Interviewer: The target is the HTH cro/C1-type domain-containing protein from Ligilactobacillus agilis: MFDSKNRVRELRLNYKMTQDDLANILNVKRNQVSRIETGQRALTLENMWVLADYFHVSIDYLVGRDDYI

The starting nanobody, numbered sequentially, is: QVQLQESGGGLVQAGGSLRLSCTTSGLTSSIYFMSWFRQAPGEEREFVGAIDVKDGDTDYADSVKGRFTISRDNAKNTFYLQMNSLKTEDTAVYYCAAEVLLGSGSSLVEEYWGQGTQVTVSS

This is the structural model for those sequences.
Amino acid sequence: MFDSKNRVRELRLNYKMTQDDLANILNVKRNQVSRIETGQRALTLENMWVLADYFHVSIDYLVGRDDYI
Amino acid sequence: QVQLQESGGGLVQAGGSLRLSCTTSGLTSSIYFMSWFRQAPGEEREFVGAIDVKDGDTDYADSVKGRFTISRDNAKNTFYLQMNSLKTEDTAVYYCAAEVLLGSGSSLVEEYWGQGTQVTVSS
């Protein structure tokens, strides 16, 4: 079963960033970041690569499959 | 610094309606994003909906779309969650959370939470 859970909101706030900051990194509009954070829009593979690299975490951690960074 | 206080919770029959308020105080002009979350006993906290303060854009969880509406009244420094067609699975403690920009022109964000208000929906 696919689980759209992710840690994007948690990571963003730990870095004290706005949704606009992430929107610029992902080259999307702010409301798409909001929808990613709430599970209403899935992360693309490119999103996962960019964010995992940016936050220095594994993709498994980013998408909530693992508790280990 | 920003303080948030939820109110308007209570006991309501299934199919009924309830309006929650999130009253804000302090440096409220620095609030740029406000969200509602809820948490039922033994469950993880769940997103309900959010509003972008700048343009009024709103988003809702699929489970509440079409039933819940977020609005605000700047004159009263208050955000509202209108909950219609309530179901027993809507029973939870509801929290408001605000994202605040620190300082003049700062990009640094802090998050503030209210203490929560209980909503109980009986069949």
């Amino acid at each position: 079963m696919f689980d759209s859970k992710n840690r994007v909101r948690e990571l963003r706030l730990n870095y004290k960033m706005t949704q606009d900051d992430l929107a610029n990194i992902l080259n999307v509009k702010r409301n798409q970041v909001s929808r990613i954070e709430t599970g209403q829009r899935a992360l693309t593979l490119e999103n996962m690569w960019v964010l995992a690299d940016y936050f220095h975490v594994s993709i498994d951690y980013l998408v909530g499959r693992d508790d280990y960074i | 610094q920003v303080q948030l206080q939820e109110s308007g919770g209570g006991l309501v029959q299934a199919g009924g309606s309830l309006r929650l308020s999130c009253t804000t105080s302090g440096l409220t002009s620095s609030i740029y994003f406000m969200s509602w979350f809820r948490q039922a006993p033994g469950e993880e906290r769940e997103f309900v909906g959010a509003i972008d303060v700048k343009d009024g854009d709103t988003d809702y969880a699929d489970s509440v779309k079409g039933r819940f509406t977020i609005s605000r009244d700047n004159a009263k420094n208050t955000f509202y969650l209108q909950m219609n067609s309530l179901k027993t699975e809507d029973t939870a403690v509801y929290y408001c959370a605000a994202e605040v920009l620190l300082g003049s022109g700062s990009s640094l964000v802090e998050e503030y939470w209210g203490q929560g208000t209980q909503v109980t929906v009986s069949s």

Designer: All structures and binding changes here are computed predictions, not observations.

Interviewer: L108F changes a binder CDR3 leucine that grazes the target's K16. What is the expected effect on binding?

Designer: Essentially none. The ring rests against K16, apparently adding little, so the leucine stays.

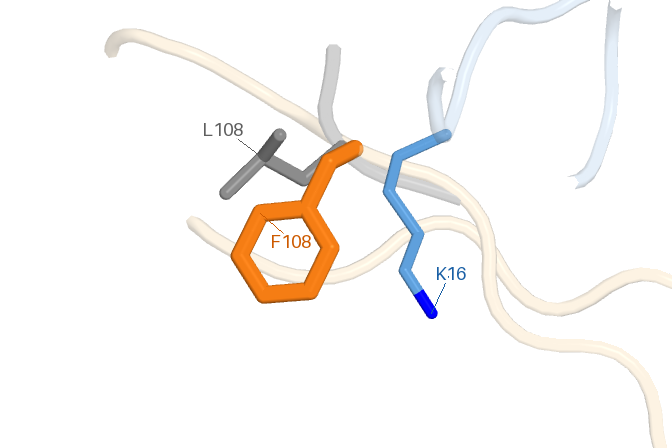
L108F beside target K16, with the old side chain gray, the new one orange and target residues blue. Here and below, any dashes link polar atoms that lie close in one sampled model; the discussion ignores those that don't recur across predictions.

Interviewer: The binder's E111, in CDR3, forms a salt bridge with the target's R9. Does E111K reduce affinity?

Designer: Yes, the predicted drop is large, with no reliable binding pose. Lysine probably replaces attraction to R9 with repulsion.

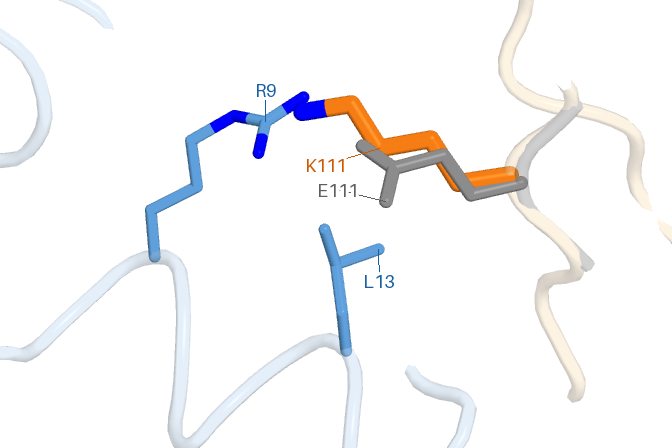
E111K overlaid on the parent's pose, with target R9 and L13.

Interviewer: Take F33D, D57S and S104G. In CDR1, F33 lies against target Q19; in CDR2, D57 pairs with target R30; in CDR3, S104 has no lasting contact. Is binding diminished?

Designer: Yes, greatly, in the prediction, and no clear pose emerges. Losing the ring or the salt bridge could be responsible, but the mutations can't be separated.

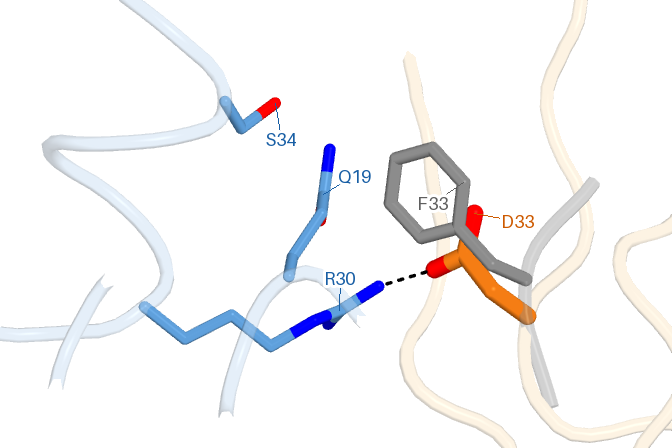
F33D with target Q19, R30 and S34.

Interviewer: CDR3's E99 forms a salt bridge with target R12 and leans on L13. Is E99D worth pursuing?

Designer: No, it is predicted to bind far worse, with its placement uncertain. Aspartate keeps the charge but is a carbon shorter, so reach probably matters.

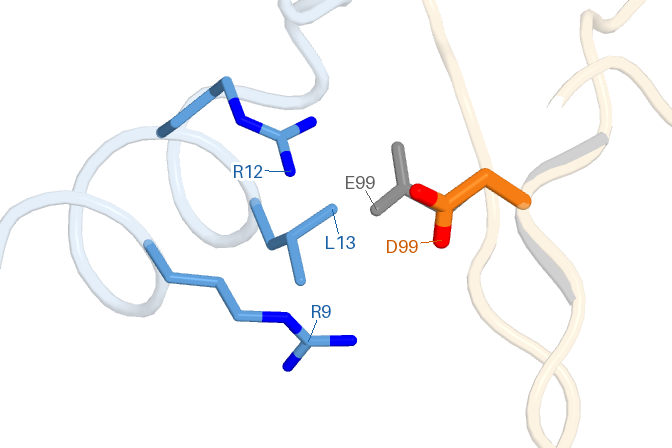
E99D overlaid on the parent's pose, with target R9, R12 and L13.

Interviewer: E99Y changes that glutamate again, alongside L108F and S107M, whose serine brushes target K16, T18 and D21. Is this mutant worse than the parent sequence?

Designer: Yes, far worse as modelled, without a dependable pose. L108F alone looks neutral, so I suspect the bulky tyrosine near R12, or the methionine.

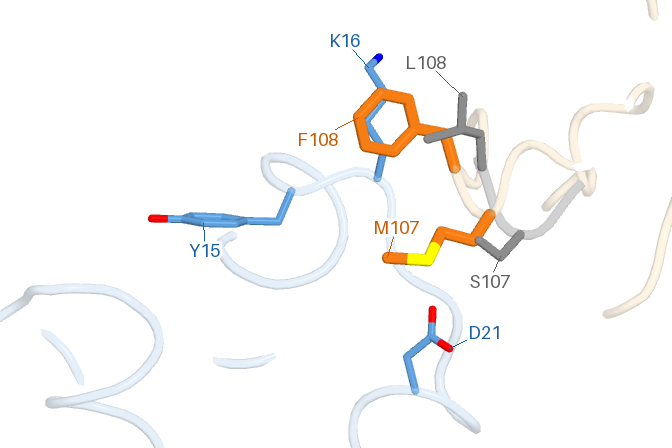
S107M and L108F overlaid on the parent's pose, with target Y15, K16 and D21.

Interviewer: K54, in CDR2, makes no steady contact with the target. What should we expect from K54R?

Designer: Enhanced binding is expected, and this becomes the parent sequence. R54 forms a salt bridge with target D20, despite the like charge of R30 nearby, and binder E111 now also touches L13. Arginine's longer, broader side chain probably reaches D20 more easily.

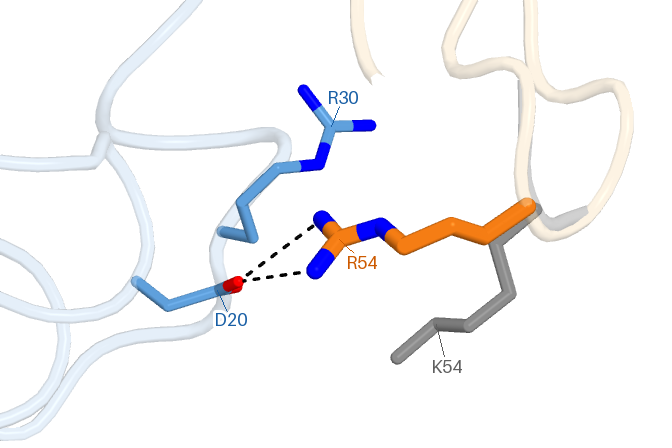
K54R with target D20 and R30.

Interviewer: Now F33R, E99Q and S107I. In the parent sequence, F33 contacts target Q19, E99 contacts R12 and L13, and S107 hydrogen-bonds to D21. Do they reduce affinity?

Designer: Yes, sharply, by prediction, leaving no trustworthy pose. Adding a positive charge and removing a negative one may suit this arginine-rich surface poorly, and isoleucine cannot keep serine's hydrogen bond.

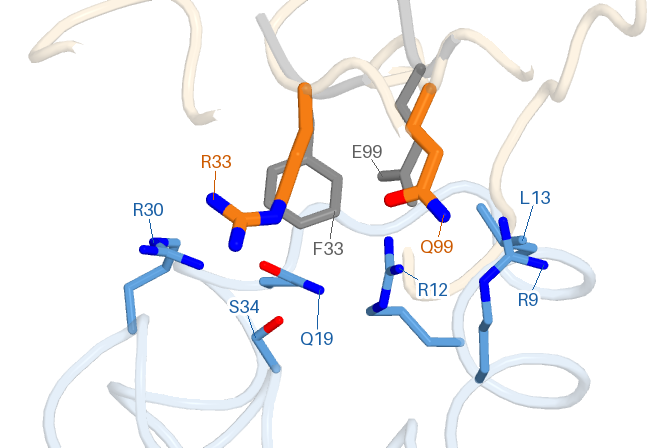
F33R and E99Q overlaid on the parent's pose, with target R9, R12, L13, Q19, R30 and S34.

Interviewer: Suppose F33R and E99Q come instead with S35E, at a CDR1 serine without steady target contact. Is binding diminished?

Designer: No, it is predicted to improve, and all three mutations enter the parent sequence. E35 forms a salt bridge with target R9, though close to the acidic E37. R33 hydrogen-bonds to Q19 and S34, despite nearby R12 and R30. Q99 hydrogen-bonds to R12 and still reaches L13. Elsewhere, binder D55 pairs with R30 and D59 hydrogen-bonds to S34. E35 may restore the charge balance, but this mutant also differs from the previous one in keeping S107.

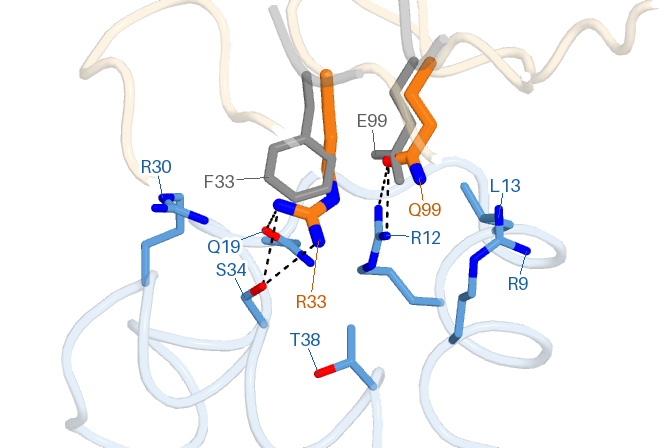
F33R and E99Q with target R9, R12, L13, Q19, R30, S34 and T38.

Interviewer: S107 now has no persistent target contact. Is S107I by itself worth pursuing?

Designer: Not for binding, which is predicted to stay about level, so serine remains. Isoleucine skims target K16 and T18, while binder E44 loses a salt bridge with K5. This tolerance suggests that S35E is what lets R33 and Q99 work, though it is never tried alone.

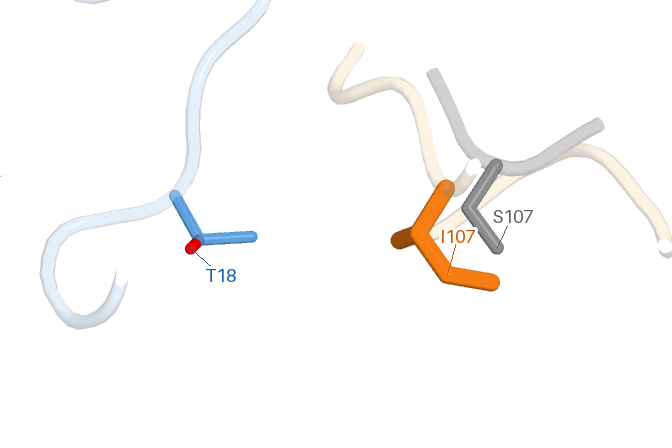
S107I with target T18.

Interviewer: G103, in CDR3, also lacks a steady contact. Is G103E worse than the parent sequence?

Designer: No, they are roughly equivalent in the model, and glycine stays. The glutamate finds no partner, which suggests that extra negative charge needs the right placement.

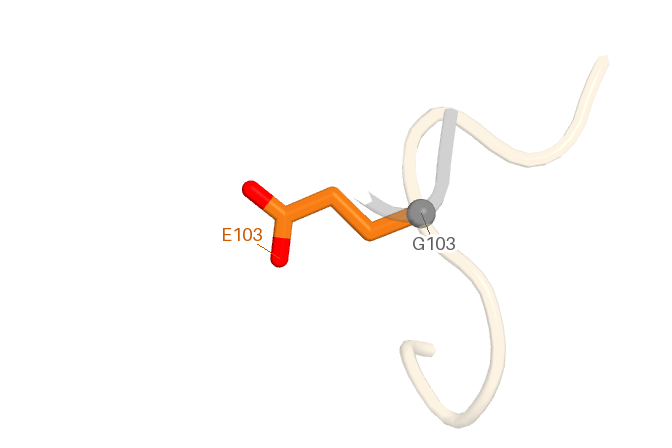
G103E, with no target residue close enough to draw.

Interviewer: L101, in CDR3, lightly touches target T18. What is the expected effect of L101H?

Designer: It is expected to enhance binding, and it joins the parent sequence. The contacts don't explain why: histidine makes no stable contact, and binder V109 loses its packing against K16, M17 and T18.

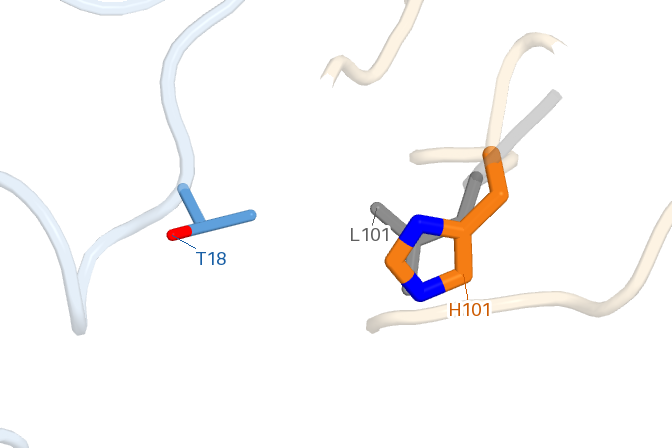
L101H with target T18.

Interviewer: Consider E35D, D52E and D59L. E35 pairs with target R9. In CDR2, D52 rests on R30 and forms a salt bridge with it, near D20, while D59 hydrogen-bonds to Q40. Do these reduce affinity?

Designer: Yes, predicted affinity falls steeply and the pose is unresolved. Changing the acids' lengths may misalign their salt bridges, and leucine cannot keep the bond to Q40. Any of these could contribute.

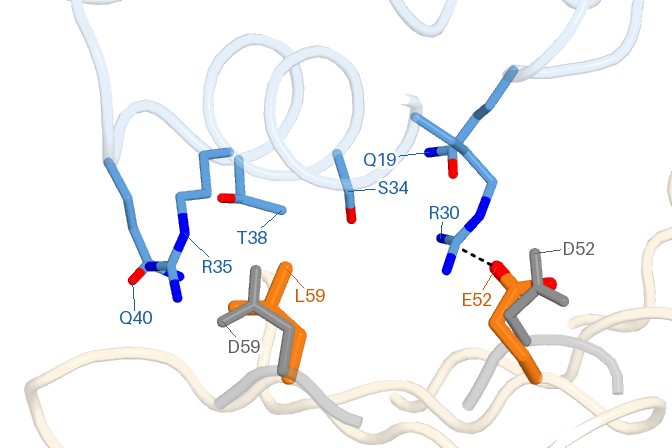
D59L and D52E with target Q19, R30, S34, R35, T38 and Q40.

Interviewer: L108 now sits against target K16. Is binding diminished with L108V?

Designer: Yes, the model has it weaker. Valine still contacts K16, but binder E111 loses L13. Binder D57, K65 and V109 gain contacts with R35, Q40 and K16 respectively, so contacts give no simple explanation. Since phenylalanine is tolerated earlier, valine may be too short or too branched near the backbone.

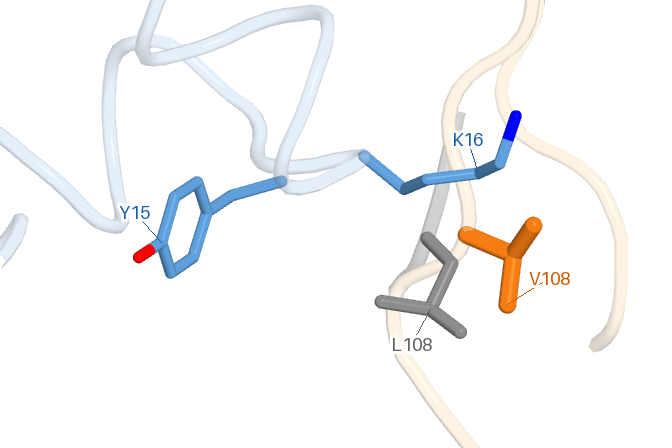
L108V with target Y15 and K16.

Interviewer: What about R33N, S107A and E111A? R33 hydrogen-bonds to target Q19 and S34, S107 brushes K16, T18 and D21, and E111 engages R9 and L13. Is that worth pursuing?

Designer: No, much weaker binding is predicted, with no convincing pose. Alanine cannot pair with R9, echoing E111K, and asparagine may not span Q19 and S34. The blame can't be divided.

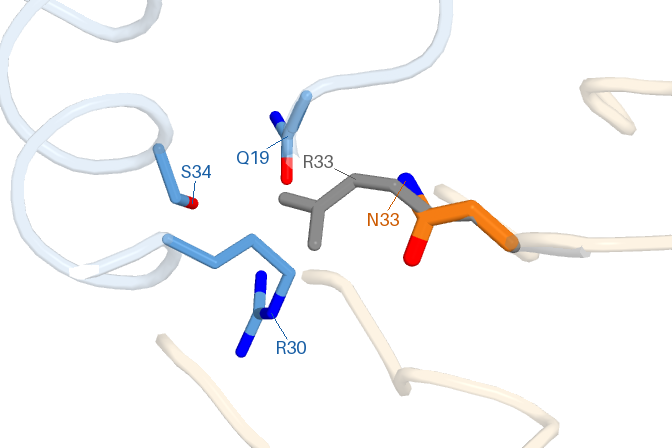
R33N overlaid on the parent's pose, with target Q19, R30 and S34.

Interviewer: Take D57L, D59Q and V109T. D57 pairs with target R30, D59 bonds to Q40, and CDR3's V109 makes a backbone-to-backbone hydrogen bond with K16. Is this worse than the parent sequence?

Designer: Yes, far worse by computation, and the pose is doubtful. Threonine could in principle keep a backbone bond, so removing two acids near R30 and R35 seems the likelier cause.

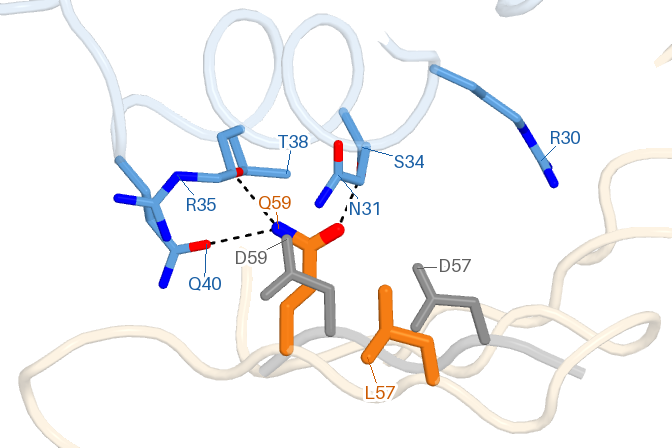
D59Q and D57L with target R30, N31, S34, R35, T38 and Q40.

Interviewer: D52V and D59P change the aspartates contacting target R30 and Q40, and L102D changes a CDR3 leucine that grazes K16. What is the expected effect?

Designer: Binding is expected to diminish greatly, with no settled pose. Valine cannot form the salt bridge and proline may distort the strand, though no mutation is isolated.

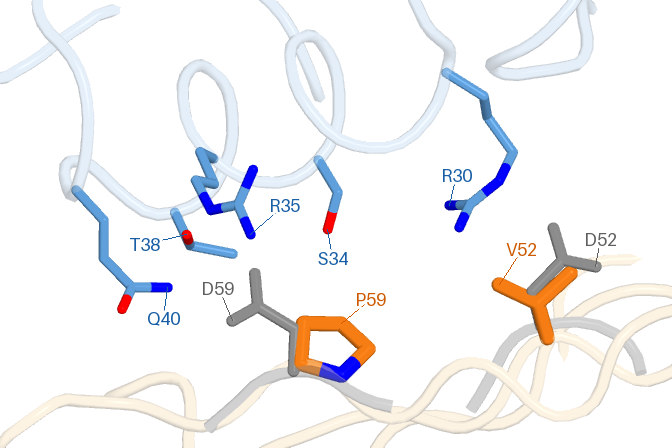
D59P and D52V overlaid on the parent's pose, with target R30, S34, R35, T38 and Q40.

Interviewer: Which design comes out best overall?

Designer: The one carrying F33R, S35E, K54R, E99Q and L101H. It is predicted to bind far better than the start, with a confidently modelled interface.

Its sequence is: QVQLQESGGGLVQAGGSLRLSCTTSGLTSSIYRMEWFRQAPGEEREFVGAIDVRDGDTDYADSVKGRFTISRDNAKNTFYLQMNSLKTEDTAVYYCAAQVHLGSGSSLVEEYWGQGTQVTVSS

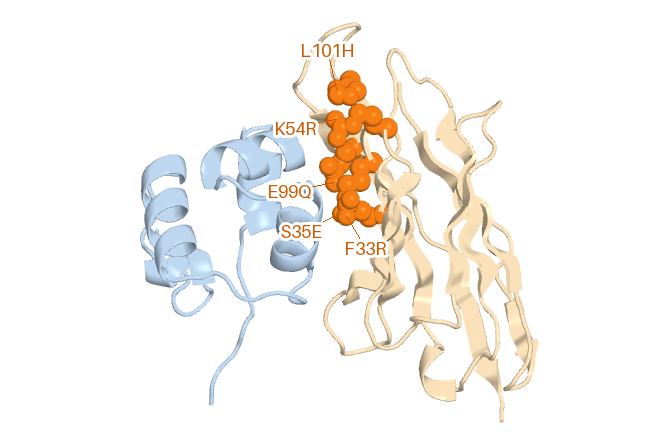
The final complex, with the target pale blue, the binder pale orange and side chains that differ from the start as orange spheres.

Interviewer: What does this target want from a binder?

Designer: The predictions favor acids placed against its helical arginines: binder E35 and E111 at R9, and D52, D55 and D57 around R30. They favor arginine at 54 for target D20, a side chain long enough at 99 to reach R12 and L13, and, with E35 present, arginine at 33 for Q19 and S34. Histidine at 101 is preferred for unclear reasons.

The target's loop residue K16 is held by binder L108, the V109 backbone and E110. Binder Y32 engages T18, Q19 and D20, D59 bonds to Q40, and framework F37 and F47 lie against R9 and T38.

The predictions argue against reversing the charge at 111, shortening 99 or 108, and combinations that strip acids from CDR2 or add positive charge without a compensating acid.